# Minibinder variants against UPF0303 protein DQ237_01550

The target was the bacterial UPF0303 protein DQ237_01550.

Target sequence: MADPFPSVAELAAEESELQFGSFTNDDAWELGSALVAAGRAENAPVQIEIARNGHRLFSAALPGATPDNVSWIERKSRVVHRFGHSSLLVGQASRERGTSFEAEFGLDPARYAAHGGAFPLLVRDVGPVGVVAVSGLPQLADHRMVVDALRARGARP

Starting binder sequence: SNSALRGYTDEEVDALLAEARSFERNIDSYPLTPQERALAGPLAPHSIDQLQRLRAGSIRPKWLRAMLREILDALALIEEMFREAYEAQ

The two are predicted to dock like this:
Amino acid sequence: MADPFPSVAELAAEESELQFGSFTNDDAWELGSALVAAGRAENAPVQIEIARNGHRLFSAALPGATPDNVSWIERKSRVVHRFGHSSLLVGQASRERGTSFEAEFGLDPARYAAHGGAFPLLVRDVGPVGVVAVSGLPQLADHRMVVDALRARGARP
Amino acid sequence: SNSALRGYTDEEVDALLAEARSFERNIDSYPLTPQERALAGPLAPHSIDQLQRLRAGSIRPKWLRAMLREILDALALIEEMFREAYEAQ
């Protein structure tokens, strides 16, 4: 039996919880380094990317990551940029409406993938300023890896 | 690879690989819409890649069930698209 998807309400609560006071280049280095450490500890074959307003601040390919993973990160990140929510939340919202992201929006699947693993960098009183993304595991695991790193960093300072 | 600990057998993975490869070989012979083709086109190659990771034993046990579920869902989607395209003649 597959693990159930979190509800939209649960995913929205993650976004409310995981806010920054500001997001600097040092913050990106710390978050990216934490993701690398977490991925290496699990031998996760993931690509990790962090960008603020289109500025790449961190990029790492762990052993086993492939160019396909980079493509998936780009597609997931476009969903975050377009919809203002994590790529998992956007996909789950369509499922809760009884349809799929692809059927609901008709966007080019080569450019958009509403699959878990990309999460908005949220700054209190500003909103989304960028994206942190992981690709290489099942989508719920990609998403959880990002959320766990944000939570462990204490994203609320 | 220790299939008893993984909850699936090498034979099951090999059968899924054969299915995914058959979908990849045959996708151009089905009258899919452009949207269906764009959606299905990446799924079979991705499934093959993931099944090869499972076969090699390179995926941690905690992720195996979710990985297999995603592969099965992708292959079922392709199969459903093929069936619907044929029936919509």

All structures and binding outcomes here were computational predictions, and none was measured in an assay.

## Trial 1: E70S

In helix 4 of the binder, E70 lay against target P138 and hydrogen-bonded to the backbone of target Q139. Serine was predicted to impair binding severely, leaving no reliable pose. Its short side chain probably could not reach those residues.

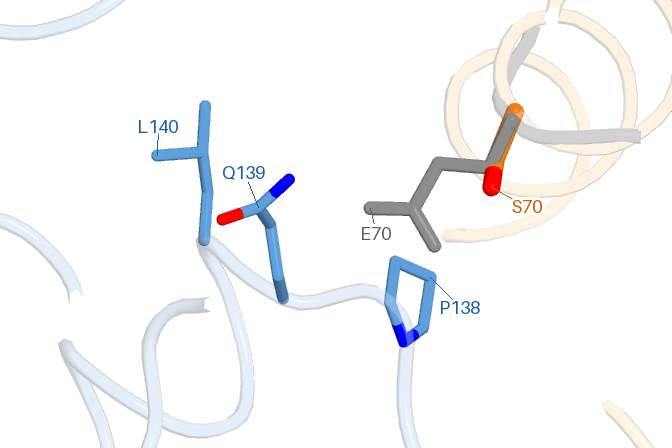
E70S laid onto the earlier pose, with the old side chain gray, the new one orange and target P138, Q139 and L140 blue. Here and below, any dashes link polar atoms that lie close in one sampled model; the text follows the consensus of the predictions, so the two can differ.

## Trial 2: R53I, R65N and E70R

Binder R53, in helix 3, touched target P45 and hydrogen-bonded to the backbones of target G64 and G136. In helix 4, R65 touched target M1, and E70 met target P138 and Q139. Together the mutations were predicted to impair binding greatly, and the binder could not be placed with confidence. Lost backbone hydrogen bonds were a plausible cause, though no mutation was isolated.

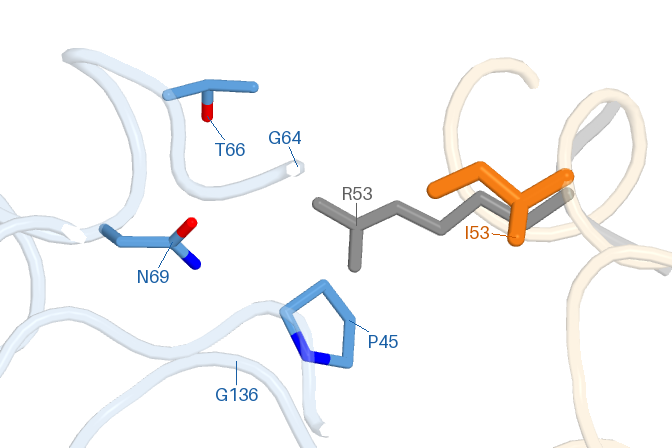
R53I laid onto the earlier pose, near target P45, G64 and G136.

## Trial 3: A38G, L39P and R60M

In helix 3, binder A38 touched target P109 and L39 touched target E102, while loop residue R60 formed a salt bridge with target E42. Predicted binding was heavily impaired, with no dependable pose. Glycine and proline may have destabilized the helix, and methionine could not supply the charge for the salt bridge.

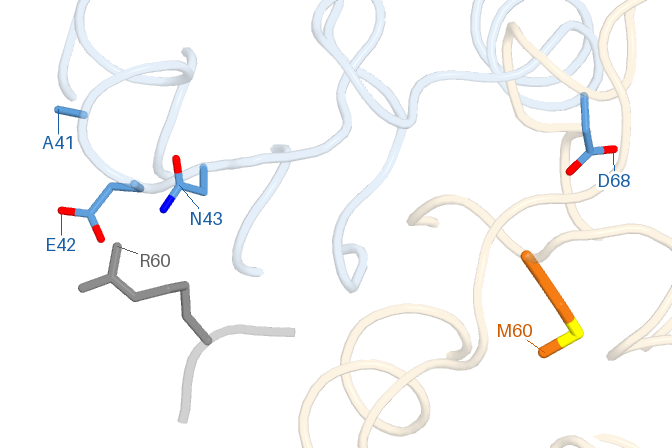
R60M laid onto the earlier pose, near target A41, E42 and N43.

## Trial 4: L39F, R60K and M67R

Binder L39 contacted target E102, R60 paired with target E42, and M67 in helix 4 rested on target P138. This combination was predicted to impair binding sharply, and its placement was uncertain. Lysine preserved the loop's charge, so its shorter reach, the bulk of phenylalanine or a new charge against target P138 could each have contributed.

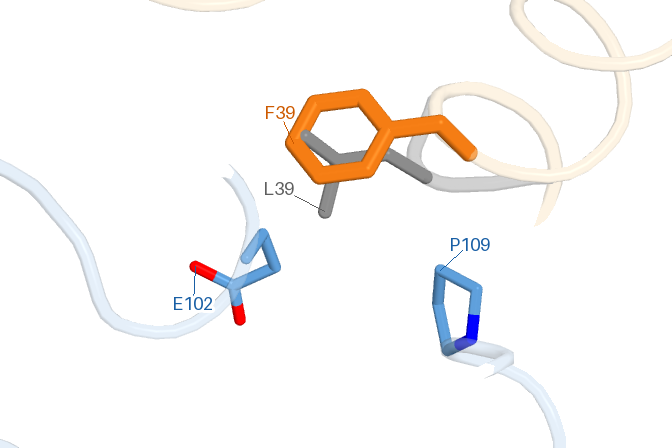
L39F laid onto the earlier pose, near target E102 and P109.

## Trial 5: R60Y

This mutation replaced only binder R60, which both leaned on target E42 and formed a salt bridge with it. Tyrosine was predicted to impair binding severely. No trustworthy pose emerged, suggesting that a neutral ring could not substitute for the charge pair. The starting design remained the incumbent.

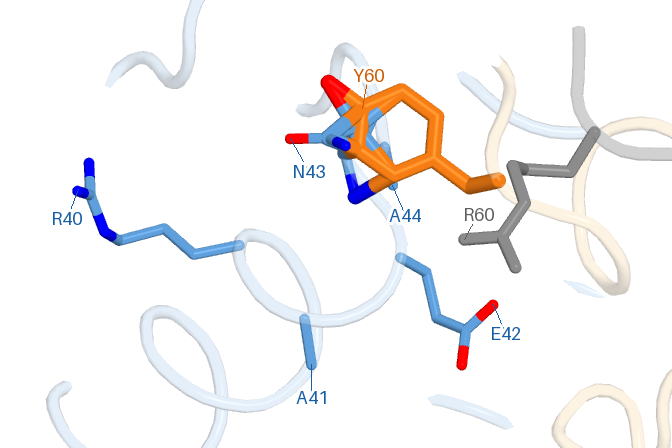
R60Y near target R40, E42 and A44.

## Trial 6: A15R

Binder A15 sat in helix 2 and had no steady contact with the target. Arginine was predicted to improve binding, and the variant became the incumbent. R15 made no steady contact either. Elsewhere, binder H46 gained a hydrogen bond to target W72, and binder R69 lost touch with target A2. These distant shifts did not clearly explain the gain.

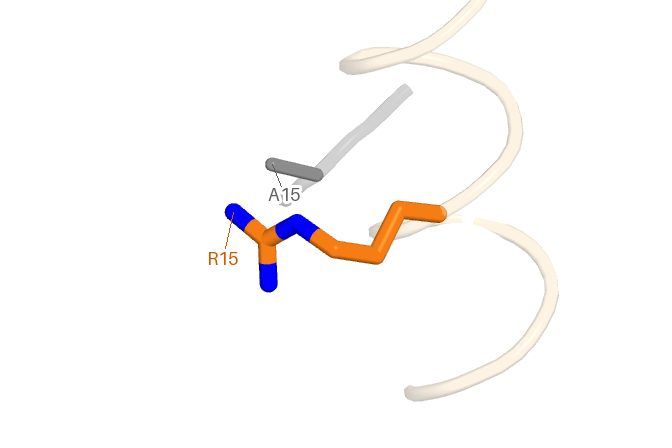
A15R, with no target residue close enough to be drawn.

## Trial 7: F23K, Q35I and R53K

Binder F23, in helix 2, had no steady target contact, and Q35, in helix 3, only grazed target E102 and P109. R53 touched target P45 and hydrogen-bonded to target G64, G136 and N69. The three mutations were predicted to impair binding greatly, leaving the pose unresolved. Replacing a hydrophobic residue with lysine at position 23 might have disturbed the binder's fold, but this trial could not separate the effects.

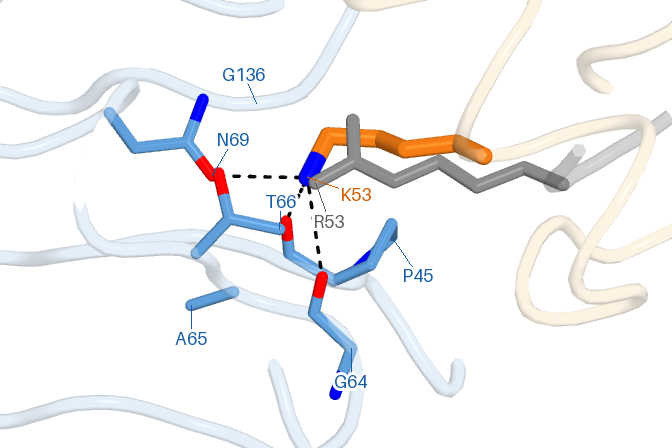
R53K near target P45, G64, N69 and G136.

## Trial 8: K62Y

From helix 4, binder K62 formed a salt bridge with target E42. With tyrosine there, predicted binding was severely impaired and the binder had no reliable placement. Taken with R60Y, this suggested that target E42 needed positive charge from both the loop and the helix.

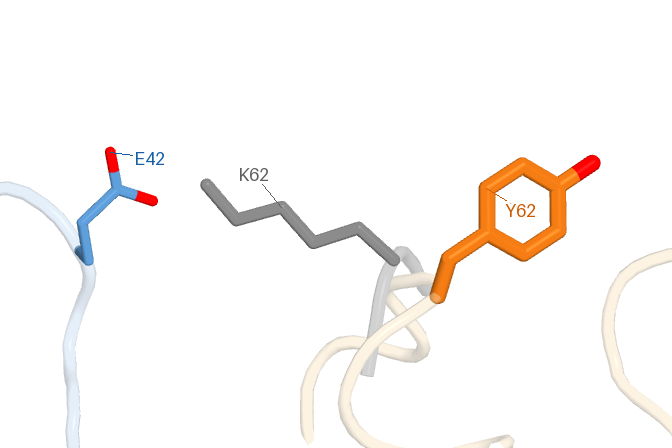
K62Y laid onto the earlier pose, beside target E42.

## Trial 9: R60G, A66R and E70L

Binder R60 paired with target E42, A66 and E70 lay against target P138, and E70 also bonded to the backbone of target Q139. The set was predicted to impair binding heavily, and no dependable complex formed. The lost salt bridge, the lost hydrogen bond and crowding by arginine were all possible causes.

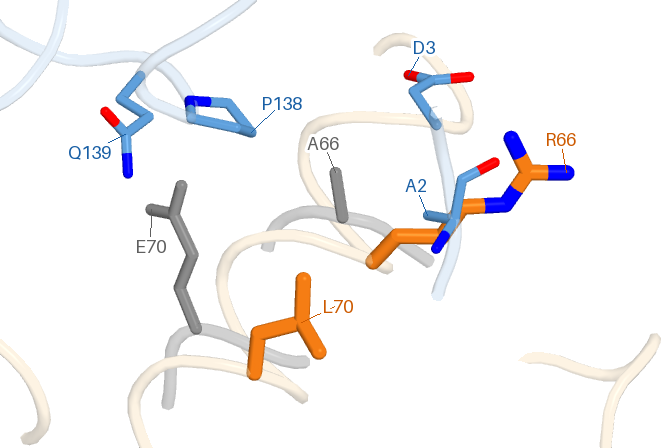
E70L and A66R laid onto the earlier pose, near target A2, D3, P138 and Q139.

## Trial 10: A38R

The methyl group of binder A38 rested on target P109. Arginine was predicted to impair binding and was not kept. It touched target D108, P109 and A110 and formed a salt bridge with D108, so the contacts alone did not explain the loss. Restraining and desolvating a long side chain may have cost more than the bridge returned.

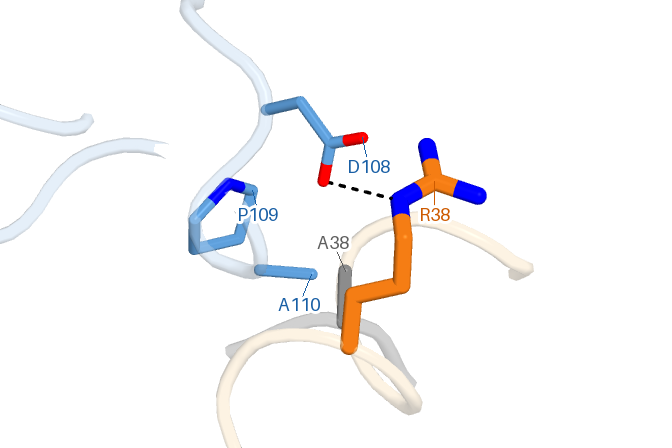
A38R near target D108, P109 and A110.

## Trial 11: R53K

Binder R53, which touched target P45 and hydrogen-bonded to target G64, G136 and N69, was now mutated alone. Lysine was predicted to improve binding greatly, and it joined A15R in the incumbent.

K53 kept the contacts with target P45, G64 and N69, and lay against G136 without bonding to it. Binder D49 gained a hydrogen bond to target N69, S58 reached target P45, and M67 reached target L137. The slimmer cation probably let the surrounding surfaces settle closer. The result also pointed to F23K, Q35I or the combination as the problem in trial 7.

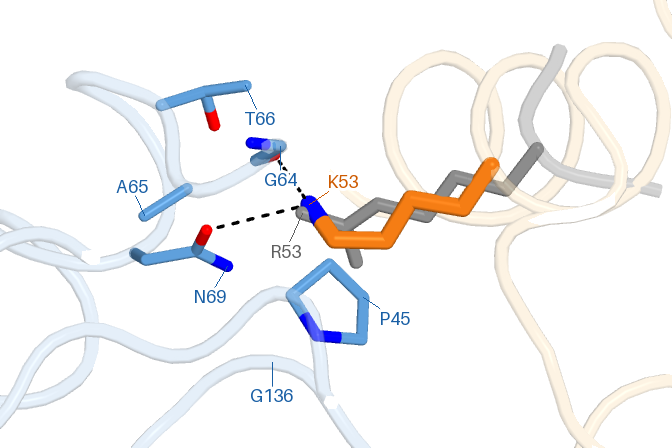
R53K among target P45, G64, T66, N69 and G136.

## Trial 12: N26Q

Binder N26, in helix 2, had no steady target contact. Predicted binding was essentially unchanged by glutamine, and the incumbent stayed. Q26 made no steady contact either, as might be expected of a conservative swap away from the interface.

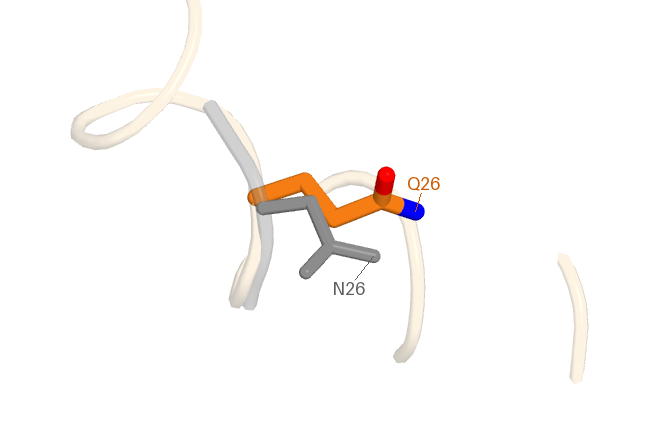
N26Q, with no target residue near enough to be shown.

## Trial 13: P42V

In helix 3, binder P42 lay against target R75. Valine left predicted binding about the same and was not adopted. It kept that contact, although binder D49 lost its bond to target N69, and K53 lost its contacts with target G64 and G136. Either small nonpolar side chain apparently suited the site.

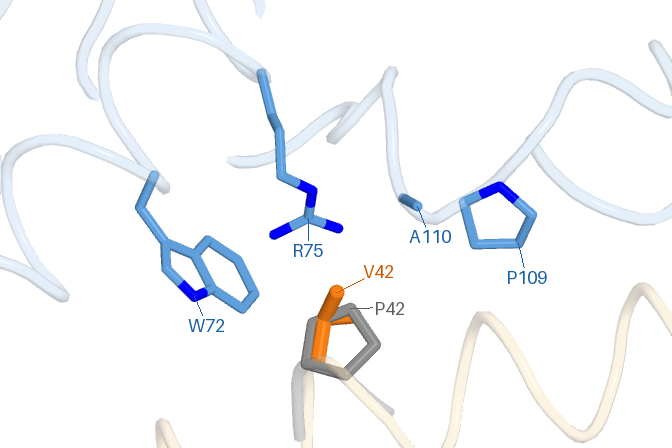
P42V near target W72, R75 and P109.

## Trial 14: A38F, P45H and M67Q

Binder A38 touched target P109, the binder's own P45 in helix 3 brushed target D68, and M67 covered target L137 and P138. These mutations were predicted to impair binding severely, with no credible pose. Crowding at position 38 or added polarity at position 67 could have been responsible, and an effect of the histidine could not be excluded.

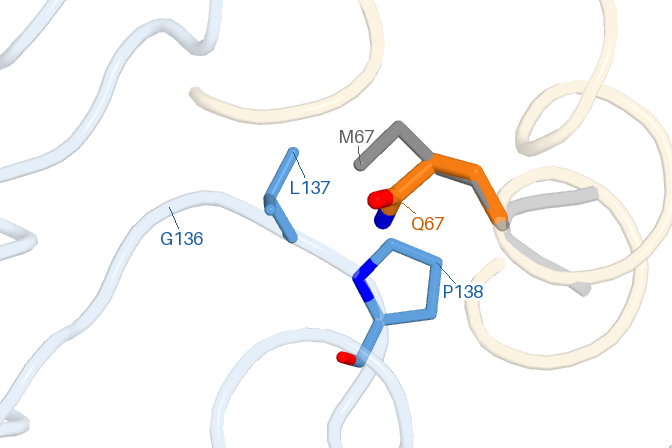
M67Q near target G136, L137 and P138.

## Trial 15: S58L

Binder loop residue S58 touched target P45. Leucine made little difference to predicted binding, so the incumbent stood. L58 still met target P45, while binder H46 lost its hydrogen bond to target W72. The loop seemed to have room for a larger side chain.

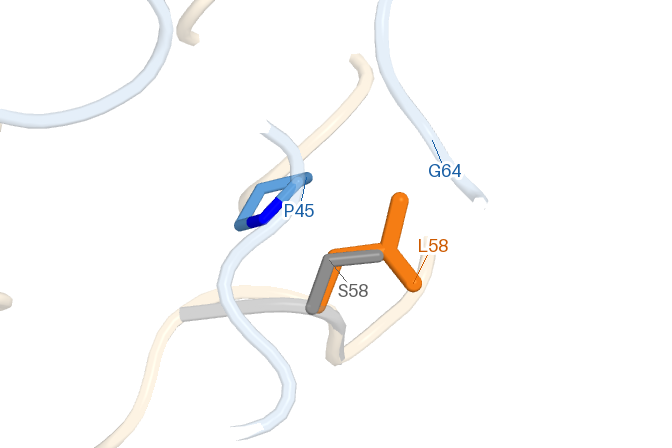
S58L near target P45 and G64.

## Trial 16: Q50R

Binder Q50, in helix 3, had no steady target contact. The mutation was predicted to impair binding and was set aside. R50 hydrogen-bonded to the backbone of target L137, and binder H46 came to rest on target D68. However, binder D49 lost its bond to target N69, and K53 lost target G64 and G136. Those same losses had been tolerated with P42V, so they did not fully explain the decline.

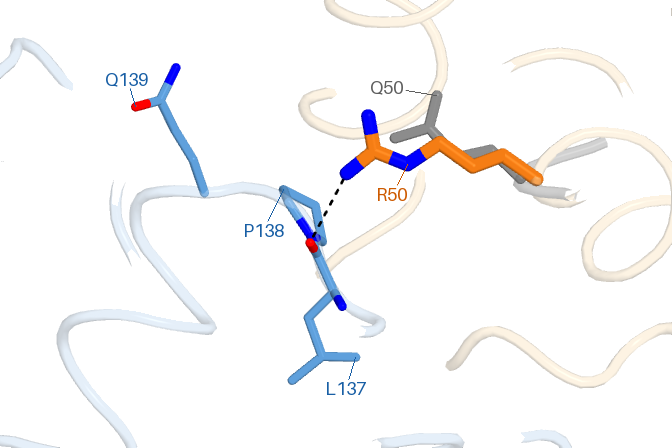
Q50R near target L137, P138 and Q139.

## Trial 17: D49F

In helix 3, binder D49 hydrogen-bonded to target T66 and N69 and lay against target T66 and D68, close to the latter's like charge. Phenylalanine was predicted to impair binding greatly. The ring still touched T66 and D68 but made no hydrogen bonds. Binder K53 also lost target G64 and G136, and S58 lost target P45. The aspartate's small size and polar bonds probably mattered more than relief from charge repulsion.

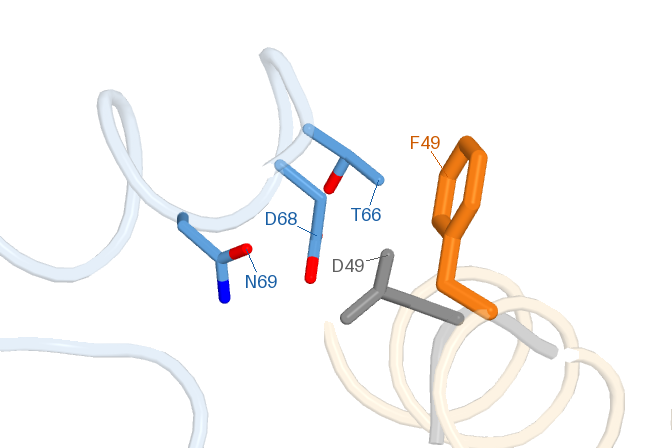
D49F near target T66, D68 and N69.

## Trial 18: P42V, Q50R and S58L

In the incumbent, binder P42 touched target R75, Q50 had no steady partner, and S58 touched target P45. Combined, the mutations were predicted to improve binding, and all three were carried forward.

V42 stayed on target R75, R50 bonded to the backbone of target L137, and L58 only skimmed target N43, P45 and G64. Binder Q35 gained a hydrogen bond to the backbone of target E102, while D49 lost target N69 and K53 lost target P45 and G64. Singly, two of the mutations had been neutral and Q50R unfavorable. A small shift in seating may have made them compatible, but the contacts did not establish why.

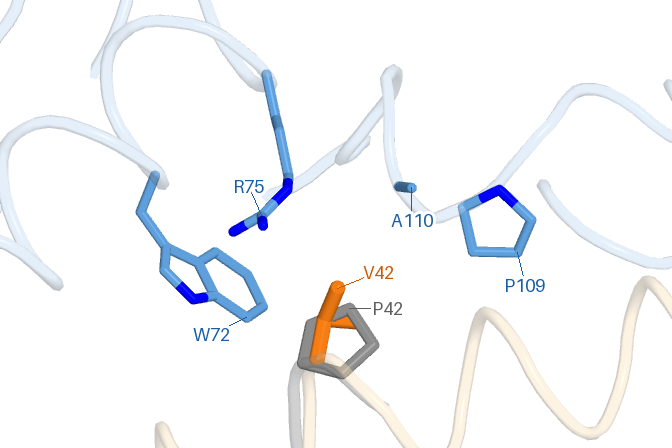
P42V beside target W72, R75, P109 and A110.

## The design with A15R, P42V, Q50R, R53K and S58L

The incumbent after trial 18 was the best design overall. Its mutations were predicted to improve binding greatly over the start, and its interface was modelled with confidence.

Final binder sequence: SNSALRGYTDEEVDRLLAEARSFERNIDSYPLTPQERALAGVLAPHSIDRLQKLRAGLIRPKWLRAMLREILDALALIEEMFREAYEAQ

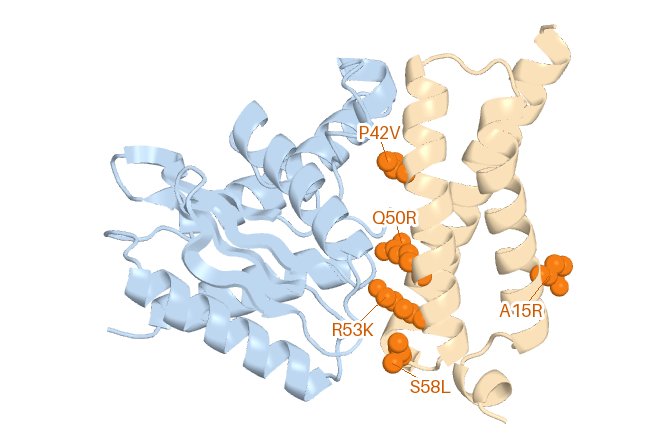
The whole final complex, with the target pale blue, the binder pale orange and the side chains that differ from the start as orange spheres.

## What the predictions favored

The predictions favored positive side chains at binder positions 60 and 62, both paired with target E42, and a glutamate at position 70 long enough to reach the backbone of target Q139. Binder W63, A66 and M67 provided nonpolar cover around target L137 and P138, although none was tested alone.

Along helix 3, lysine was strongly preferred to arginine at position 53, by target N69, and a hydrogen-bonding aspartate to phenylalanine at position 49, by target T66. Alanine suited position 38 against target P109, and either proline or valine suited position 42 against target R75. Binder H46, never mutated, hydrogen-bonded to target D68 and W72. Binder R50 helped only alongside V42 and L58, and R15 helped without a steady contact.

The changes to avoid were removing either charge facing target E42, shortening binder E70, and placing bulky side chains at binder positions 38 or 49. An added salt bridge or hydrogen bond was not enough on its own to improve predicted binding.